Shaping a minibinder against a Rhizobium/Agrobacterium carrier domain

A serine flanked by an aspartate and a leucine marks the site on this target, a carrier domain-containing protein from the Rhizobium/Agrobacterium group. The surrounding helices and loops mix hydrophobic side chains with charged ones. All structures and binding effects described here are computed predictions rather than measurements.

The target sequence is: MEIGLIKDALTQGINDNFGILIADDNAGIPFRQISELNFDSLRALEFVEMVEILFDFRIDLYSDDVQTNFRDLNTLALLCKRKLDDAAVFTRA

The starting binder, a helical protein of 88 residues, is: SRPARIAELVERLARLLYRDIVAQNAEVISPETVEQLEQVAEQAAAQPTPDEAIEILQEQKAASDPELQPYVQQLIEAMEKAKAALEQ

The predicted pose of the binder on its target:
């Protein structure tokens, strides 16, 4: 899945789950700095669960380094792309 | 199952919040307090529901040194939010 489609799915998912639309110009702004997201540790975990449902993979809090990779829309999309690319390798073999 | 998903939420939340508290307070939190908070967070992580995690955390807060109490309170508040979210 291309990074642009991943970002679109994440943007839609955040809007569907939390009622917040992150404009593309704001994709580099840390979630913790977007006051409407109220991005505390519970919200971060809700983001983890949203991502797991959206893309049908599991997040490990340590090996996927949630503290670092759930910083903003861009870093999250890159994590999701990496995990989806890893899954695609197994299915194409 | 729903009980297993709730237990996983409690476990993940307690562990994630522990790491966030330590990272956010790295310049002021003593290594001894970090170890105490880890132990408290692990006790909460083992609970099957937010209600049971809150009960353990309130007991640990009452027994803890003043330096630890505000961090245990953050764990309590997060579990209260999780309880409210599950009721929706």
């Amino acid at each position: 899945m291309e990074i642009g489609l991943i970002k679109d799915a994440l943007t839609q998912g955040i809007n569907d789950n939390f009622g917040i639309l992150i404009a593309d110009d704001n994709a580099g702004i840390p979630f913790r700095q977007i006051s409407e997201l109220n991005f505390d540790s519970l919200r971060a975990l809700e983001f983890v669960e949203m991502v797991e449902i959206l893309f049908d993979f599991r997040i490990d809090l340590y090996s996927d380094d949630v503290q670092t990779n759930f910083r903003d829309l861009n870093t999250l999309a890159l994590l999701c792309k990496r995990k989806l690319d890893d899954a695609a390798v197994f299915t194409r073999a | 199952s729903r009980p297993a998903r709730i237990a996983e939420l409690v476990e993940r939340l307690a562990r994630l919040l522990y790491r966030d508290i330590v990272a956010q307070n790295a310049e002021v939190i003593s290594p001894e307090t970090v170890e105490q908070l880890e132990q408290v967070a692990e006790q909460a992580a083992a609970q099957p529901t937010p209600d049971e995690a809150i009960e353990i955390l309130q007991e640990q807060k009452a027994a803890s040194d003043p330096e630890l109490q505000p961090y245990v309170q953050q764990l309590i508040e997060a579990m209260e939010k999780a309880k409210a979210a599950l009721e929706q």

Every mutation is in the binder, which meets the target through helices 1 and 4. Each mutant is built on and compared with the template, the best design up to that point.

With R19Q, in helix 1, predicted binding is greatly improved. The arginine lies against target Y62 and makes a backbone hydrogen bond to target Q67, whereas the glutamine only grazes them. Binder L16 gains contact with target A44, so the smaller, neutral residue may let the helix settle better, although the contacts hardly explain so large a gain. This mutant becomes the template.

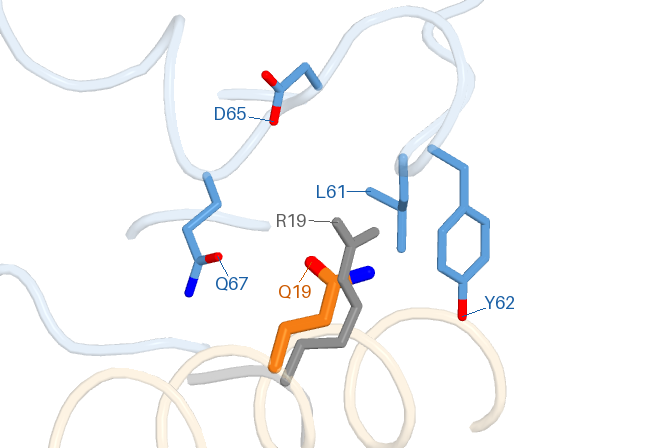
R19Q near target L61, Y62, D65 and Q67, with the old side chain gray, the new one orange and target residues blue. Throughout, dashed lines are the polar contacts of just the one model drawn; the text follows the consensus of the predictions, so the two can differ.

R15W, one turn earlier, reduces predicted binding. The arginine rests on target Y62; the tryptophan gives up that contact and only brushes target L61. Its rigid ring seems to fit this loop poorly, and the template keeps R15.

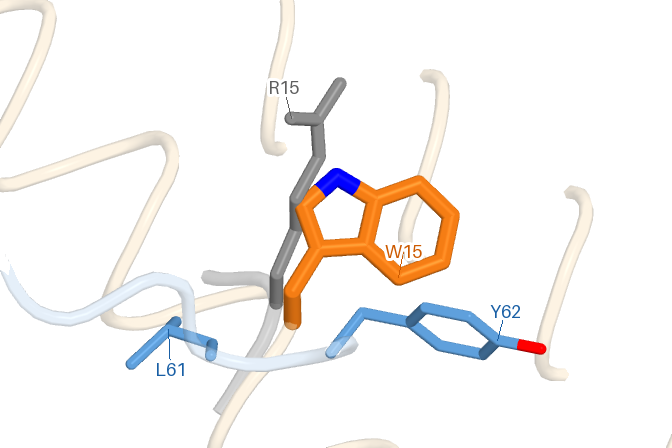
R15W beside target L61 and Y62.

When R12H and A23K are made together, predicted affinity falls sharply. In the template, binder R12 lies across target L45 and L61, forms a salt bridge with E52 and hydrogen bonds to the I59 backbone, despite the nearby positive charge of target R58. Binder A23 touches target Q67. The mutant cannot be placed reliably on the target, and the pair alone does not show how the loss is shared. Neither mutation is kept.

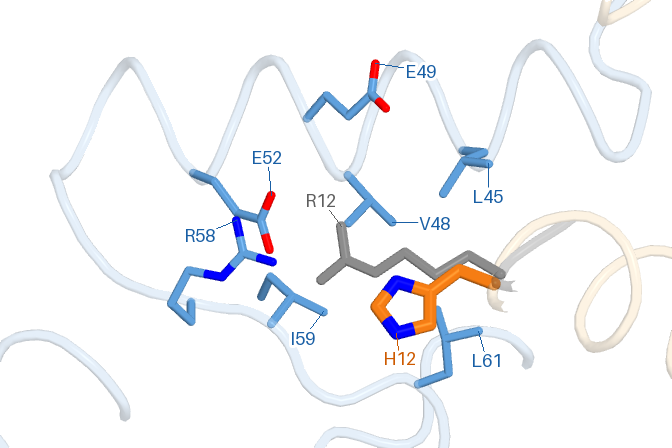
R12H laid onto the template's pose, near target L45, E52, R58, I59 and L61.

The helix 1 pair E8D and L9Y is predicted to be harmful. The aspartate preserves the salt bridge to target R58, while the tyrosine keeps the leucine's contact with target L45 and reaches E49 as well. Binder L13 also comes to touch target L45. These contacts do not account for the decline, and both mutations are set aside.

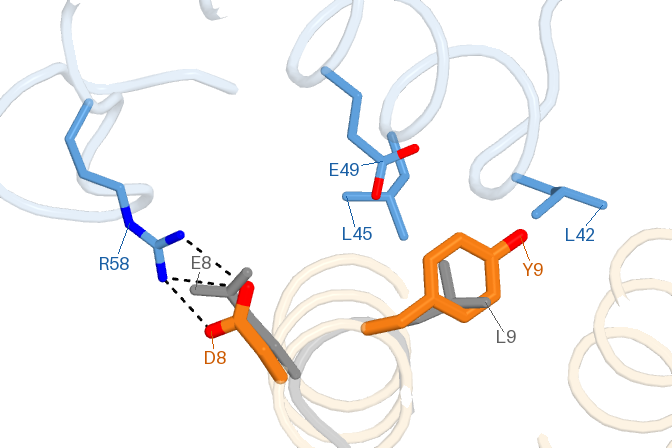
L9Y and E8D with target L42, L45, E49 and R58.

E8N makes predicted binding much weaker. The glutamate pairs with target R58, but the shorter, uncharged asparagine finds no lasting partner. Aspartate retains that bridge in the preceding mutant, which suffers less, so negative charge probably matters here. E8 stays.

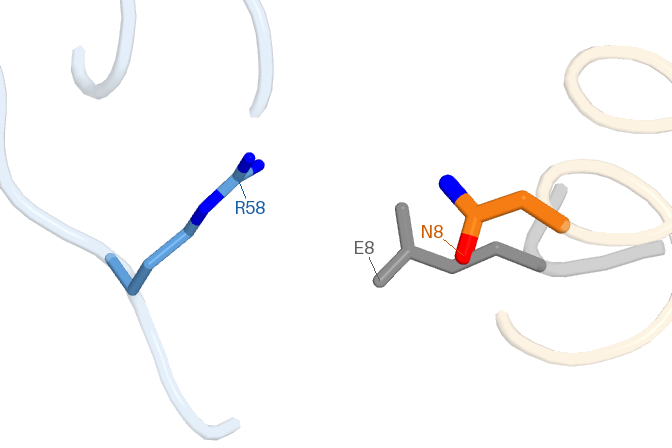
E8N opposite target R58.

For R12Q, predicted binding is greatly reduced, and no dependable bound arrangement emerges. Glutamine can donate hydrogen bonds, but it lacks the charge to pair with target E52 and may be too short to span L45 and L61 on the way to the I59 backbone. The template is unchanged.

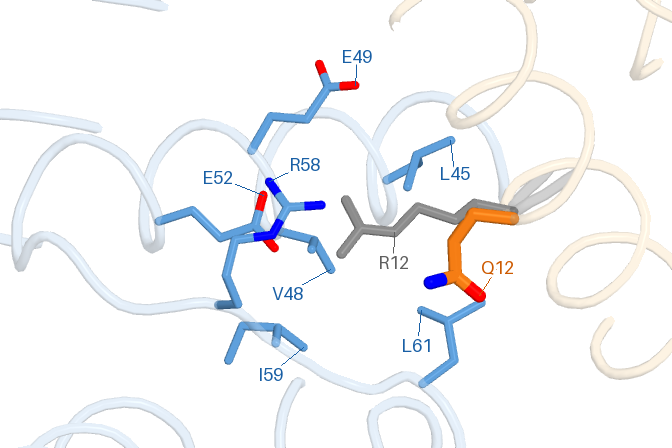
R12Q overlaid on the template's pose, with target L45, E52, R58, I59 and L61.

R12Y is predicted to be very harmful, and the binder's position on the target is again uncertain. Tyrosine offers a ring for the target's leucines and a hydroxyl for hydrogen bonding, but these apparently cannot replace arginine's charged tip. The mutation is dropped.

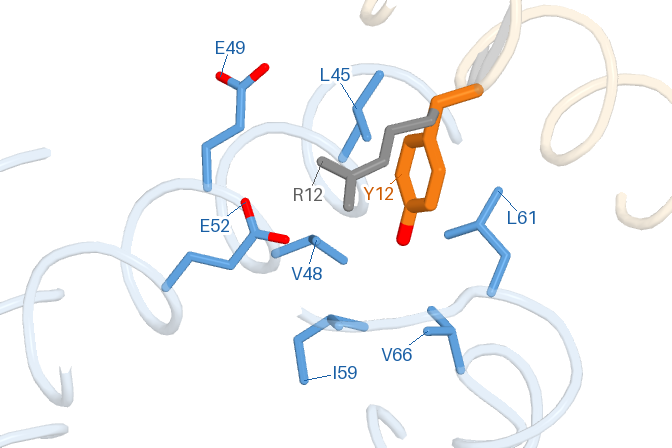
R12Y placed in the template's pose, among target L45, E52, I59, L61 and V66.

Q73E, in helix 4, leaves predicted binding essentially unchanged. Neither glutamine nor glutamate makes a persistent contact with the target, which probably explains why the added charge is tolerated. The template retains Q73.

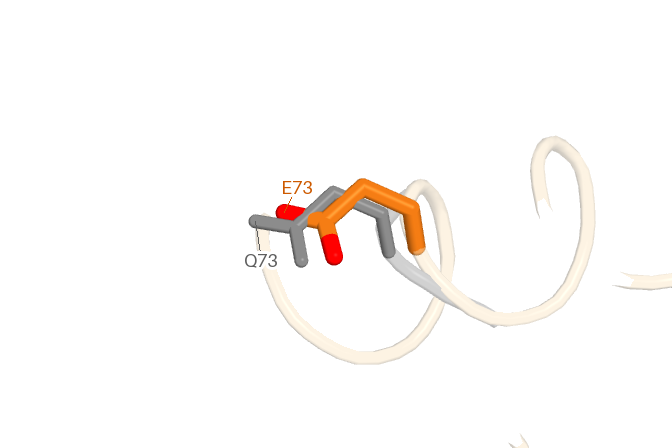
Q73E, with no target residue close enough to draw.

After L16Y, predicted affinity falls. The helix 1 leucine sits on a hydrophobic patch of target A44, L45 and V66. Tyrosine covers the same patch, extends to target S41 and Q67, and adds a backbone hydrogen bond to Q67, but binder D20 loses its hydrogen bond to S41. The larger ring may disturb its polar neighbours, so touching more of the target need not mean a better fit. L16 remains.

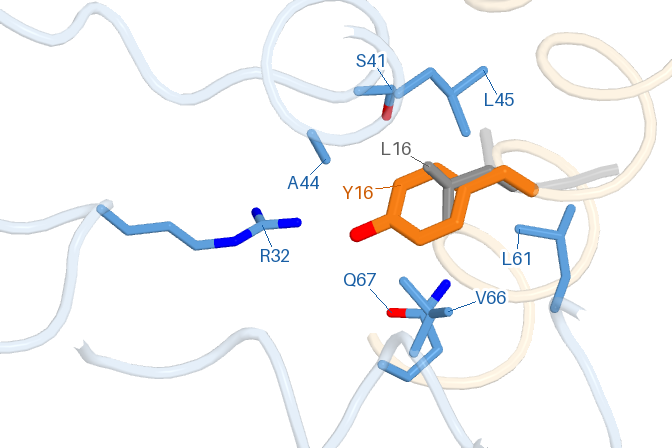
L16Y with target S41, A44, L45, V66 and Q67.

Q19G greatly reduces predicted binding. Glycine makes a backbone hydrogen bond to target Q67, which the glutamine merely skims, but binder L9 loses contact with target L45. Since glutamine does well with so little direct contact, the cost may come from glycine's tendency to loosen a helix. Q19 is retained.

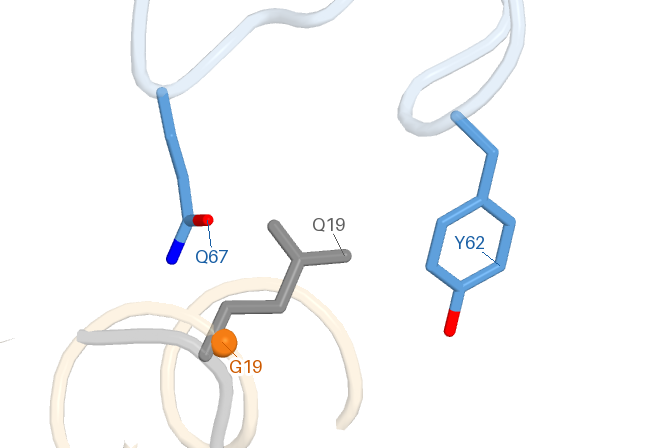
Q19G next to target Y62 and Q67.

With R12L, predicted binding is far weaker, and the mutant has no well-defined placement. Leucine could suit target L45 and L61, but its side chain can form neither the salt bridge to E52 nor the hydrogen bond to I59. Hydrophobic character alone appears insufficient, and the arginine stays.

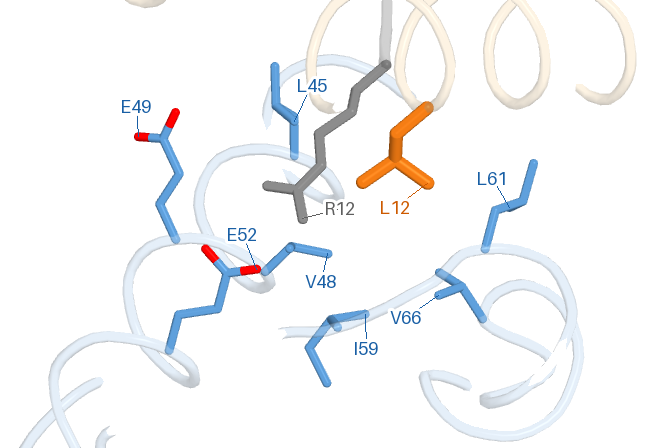
R12L superimposed on the template's pose, near target L45, V48, E52, I59 and L61.

K81M, in helix 4, makes predicted affinity fall steeply. The lysine forms a salt bridge with target D40; methionine has a similar shape but no charge, and the complex can no longer be modelled with confidence. This suggests that the ion pair helps anchor helix 4, and K81 is kept.

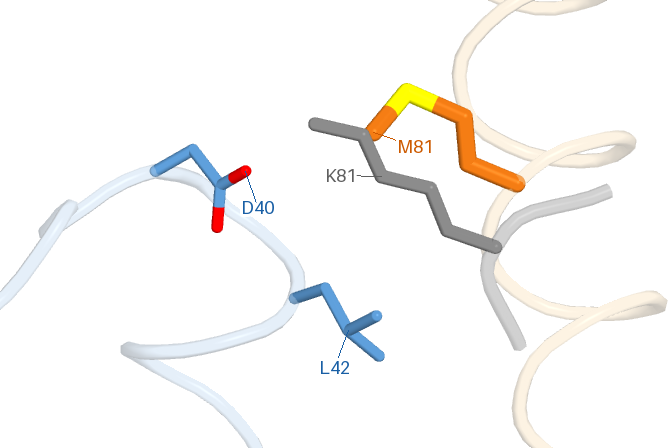
K81M beside target D40 and L42.

Combining D20T with K81H reduces predicted binding. Threonine keeps the aspartate's hydrogen bonds to target S41 and Q67 but loses its salt bridge to R32. Histidine exchanges the bridge to target D40 for contact with L42. Binder L9 and L13 also lose their contacts with target L45 and L42, respectively. The missing ion pairs are a plausible cause, though the two mutations cannot be separated. The loss is milder than with K81M, perhaps because histidine's packing partly compensates. Neither is carried forward.

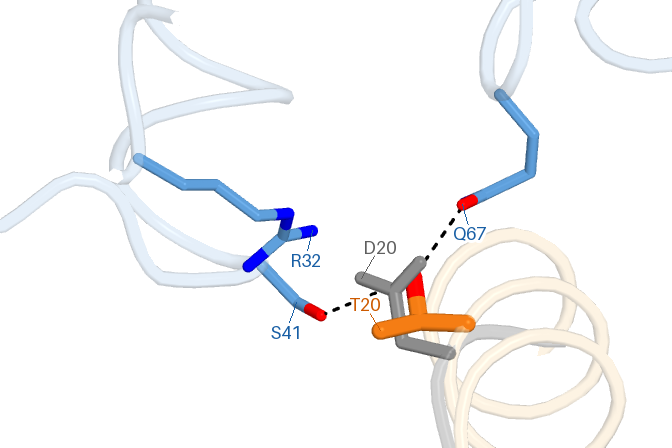
D20T with target R32, S41 and Q67.

Combining R15T with A82L improves predicted binding. The arginine contacts target Y62, while threonine nestles against both L61 and Y62, suggesting that a compact residue suits this loop better than arginine or tryptophan. Binder L16 now reaches target L61, binder Q19 hydrogen bonds to that residue's backbone, and binder R5 pairs with target E49, although binder D20 loses its bond to target S41. Position 82, in helix 4, only grazes target L42 before and after. The contacts change mainly along helix 1, but neither mutation is tested alone. Both enter the template.

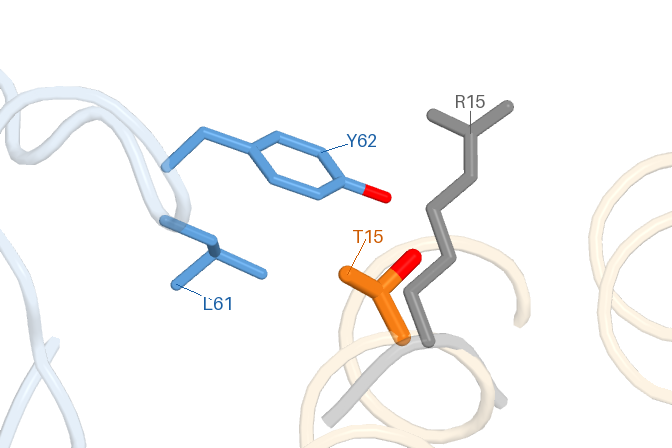
R15T beside target L61 and Y62.

R12Y together with Q19W is predicted to be very harmful. Here tyrosine preserves the contacts with target L45 and L61 and the hydrogen bond to the I59 backbone, but not the salt bridge to E52. Binder R5 takes up E52, coming near the like charge of target R58. Tryptophan spreads over target L61, Y62 and Q67 without glutamine's hydrogen bond to the L61 backbone, and binder T15 loses contact with Y62. The earlier R12Y mutant suggests that tyrosine could explain much of the loss, leaving the effect of Q19W unknown. Both are discarded.

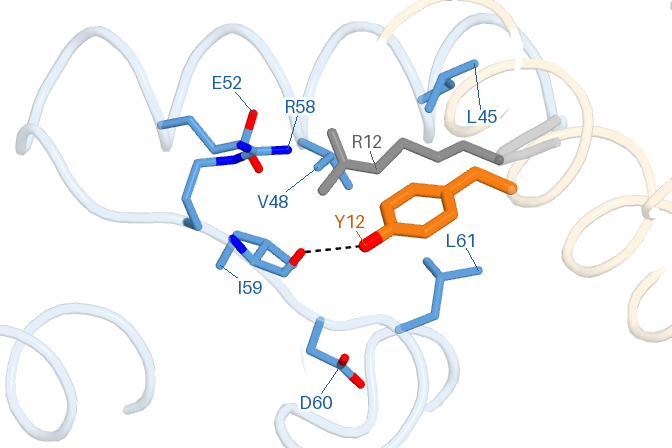
R12Y with target L45, E52, R58, I59 and L61.

With L17A, predicted affinity rises. The helix 1 leucine presses against target S41, whereas alanine scarcely reaches it, and binder D20 regains hydrogen bonds to target S41 and Q67. Removing bulk may give the aspartate room to approach these polar partners. The mutation is kept.

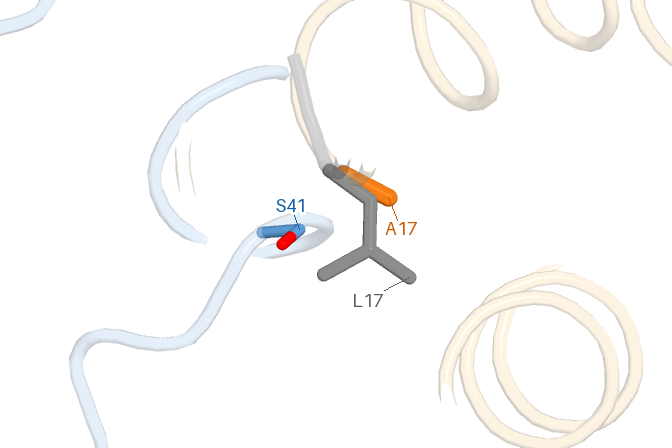
L17A next to target S41.

The best design overall carries R15T, L17A, R19Q and A82L. Its interface is modelled with confidence, and its predicted binding is much stronger than that of the starting binder.

Its sequence is: SRPARIAELVERLATLAYQDIVAQNAEVISPETVEQLEQVAEQAAAQPTPDEAIEILQEQKAASDPELQPYVQQLIEAMEKLKAALEQ

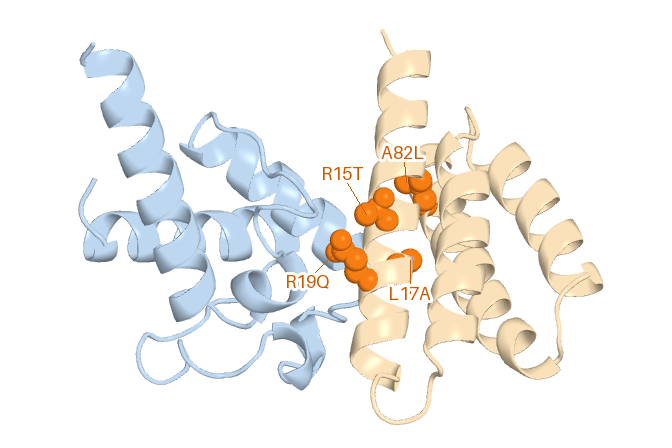
The final complex, with the target pale blue, the binder pale orange and side chains that differ from the start as orange spheres.

Against this target, the predictions favor a helix with a hydrophobic centre and complementary charges around it. Binder leucines 9, 13 and 16 cover the surface formed by target L42, A44, L45, L61 and V66. Position 12 calls for arginine, which combines packing, a salt bridge to target E52 and a hydrogen bond to the I59 backbone. Acidic residues at 8 and 20 meet target R58 and R32, while lysine 81 and arginine 5 meet target D40 and E49.

Elsewhere the predictions favor modest size: alanine at 17, glutamine at 19 and, in the company of leucine 82, threonine at 15. They argue against replacing R12, removing the charge at 8 or 81, placing glycine at 19, and putting tryptophan at 15 or tyrosine at 16.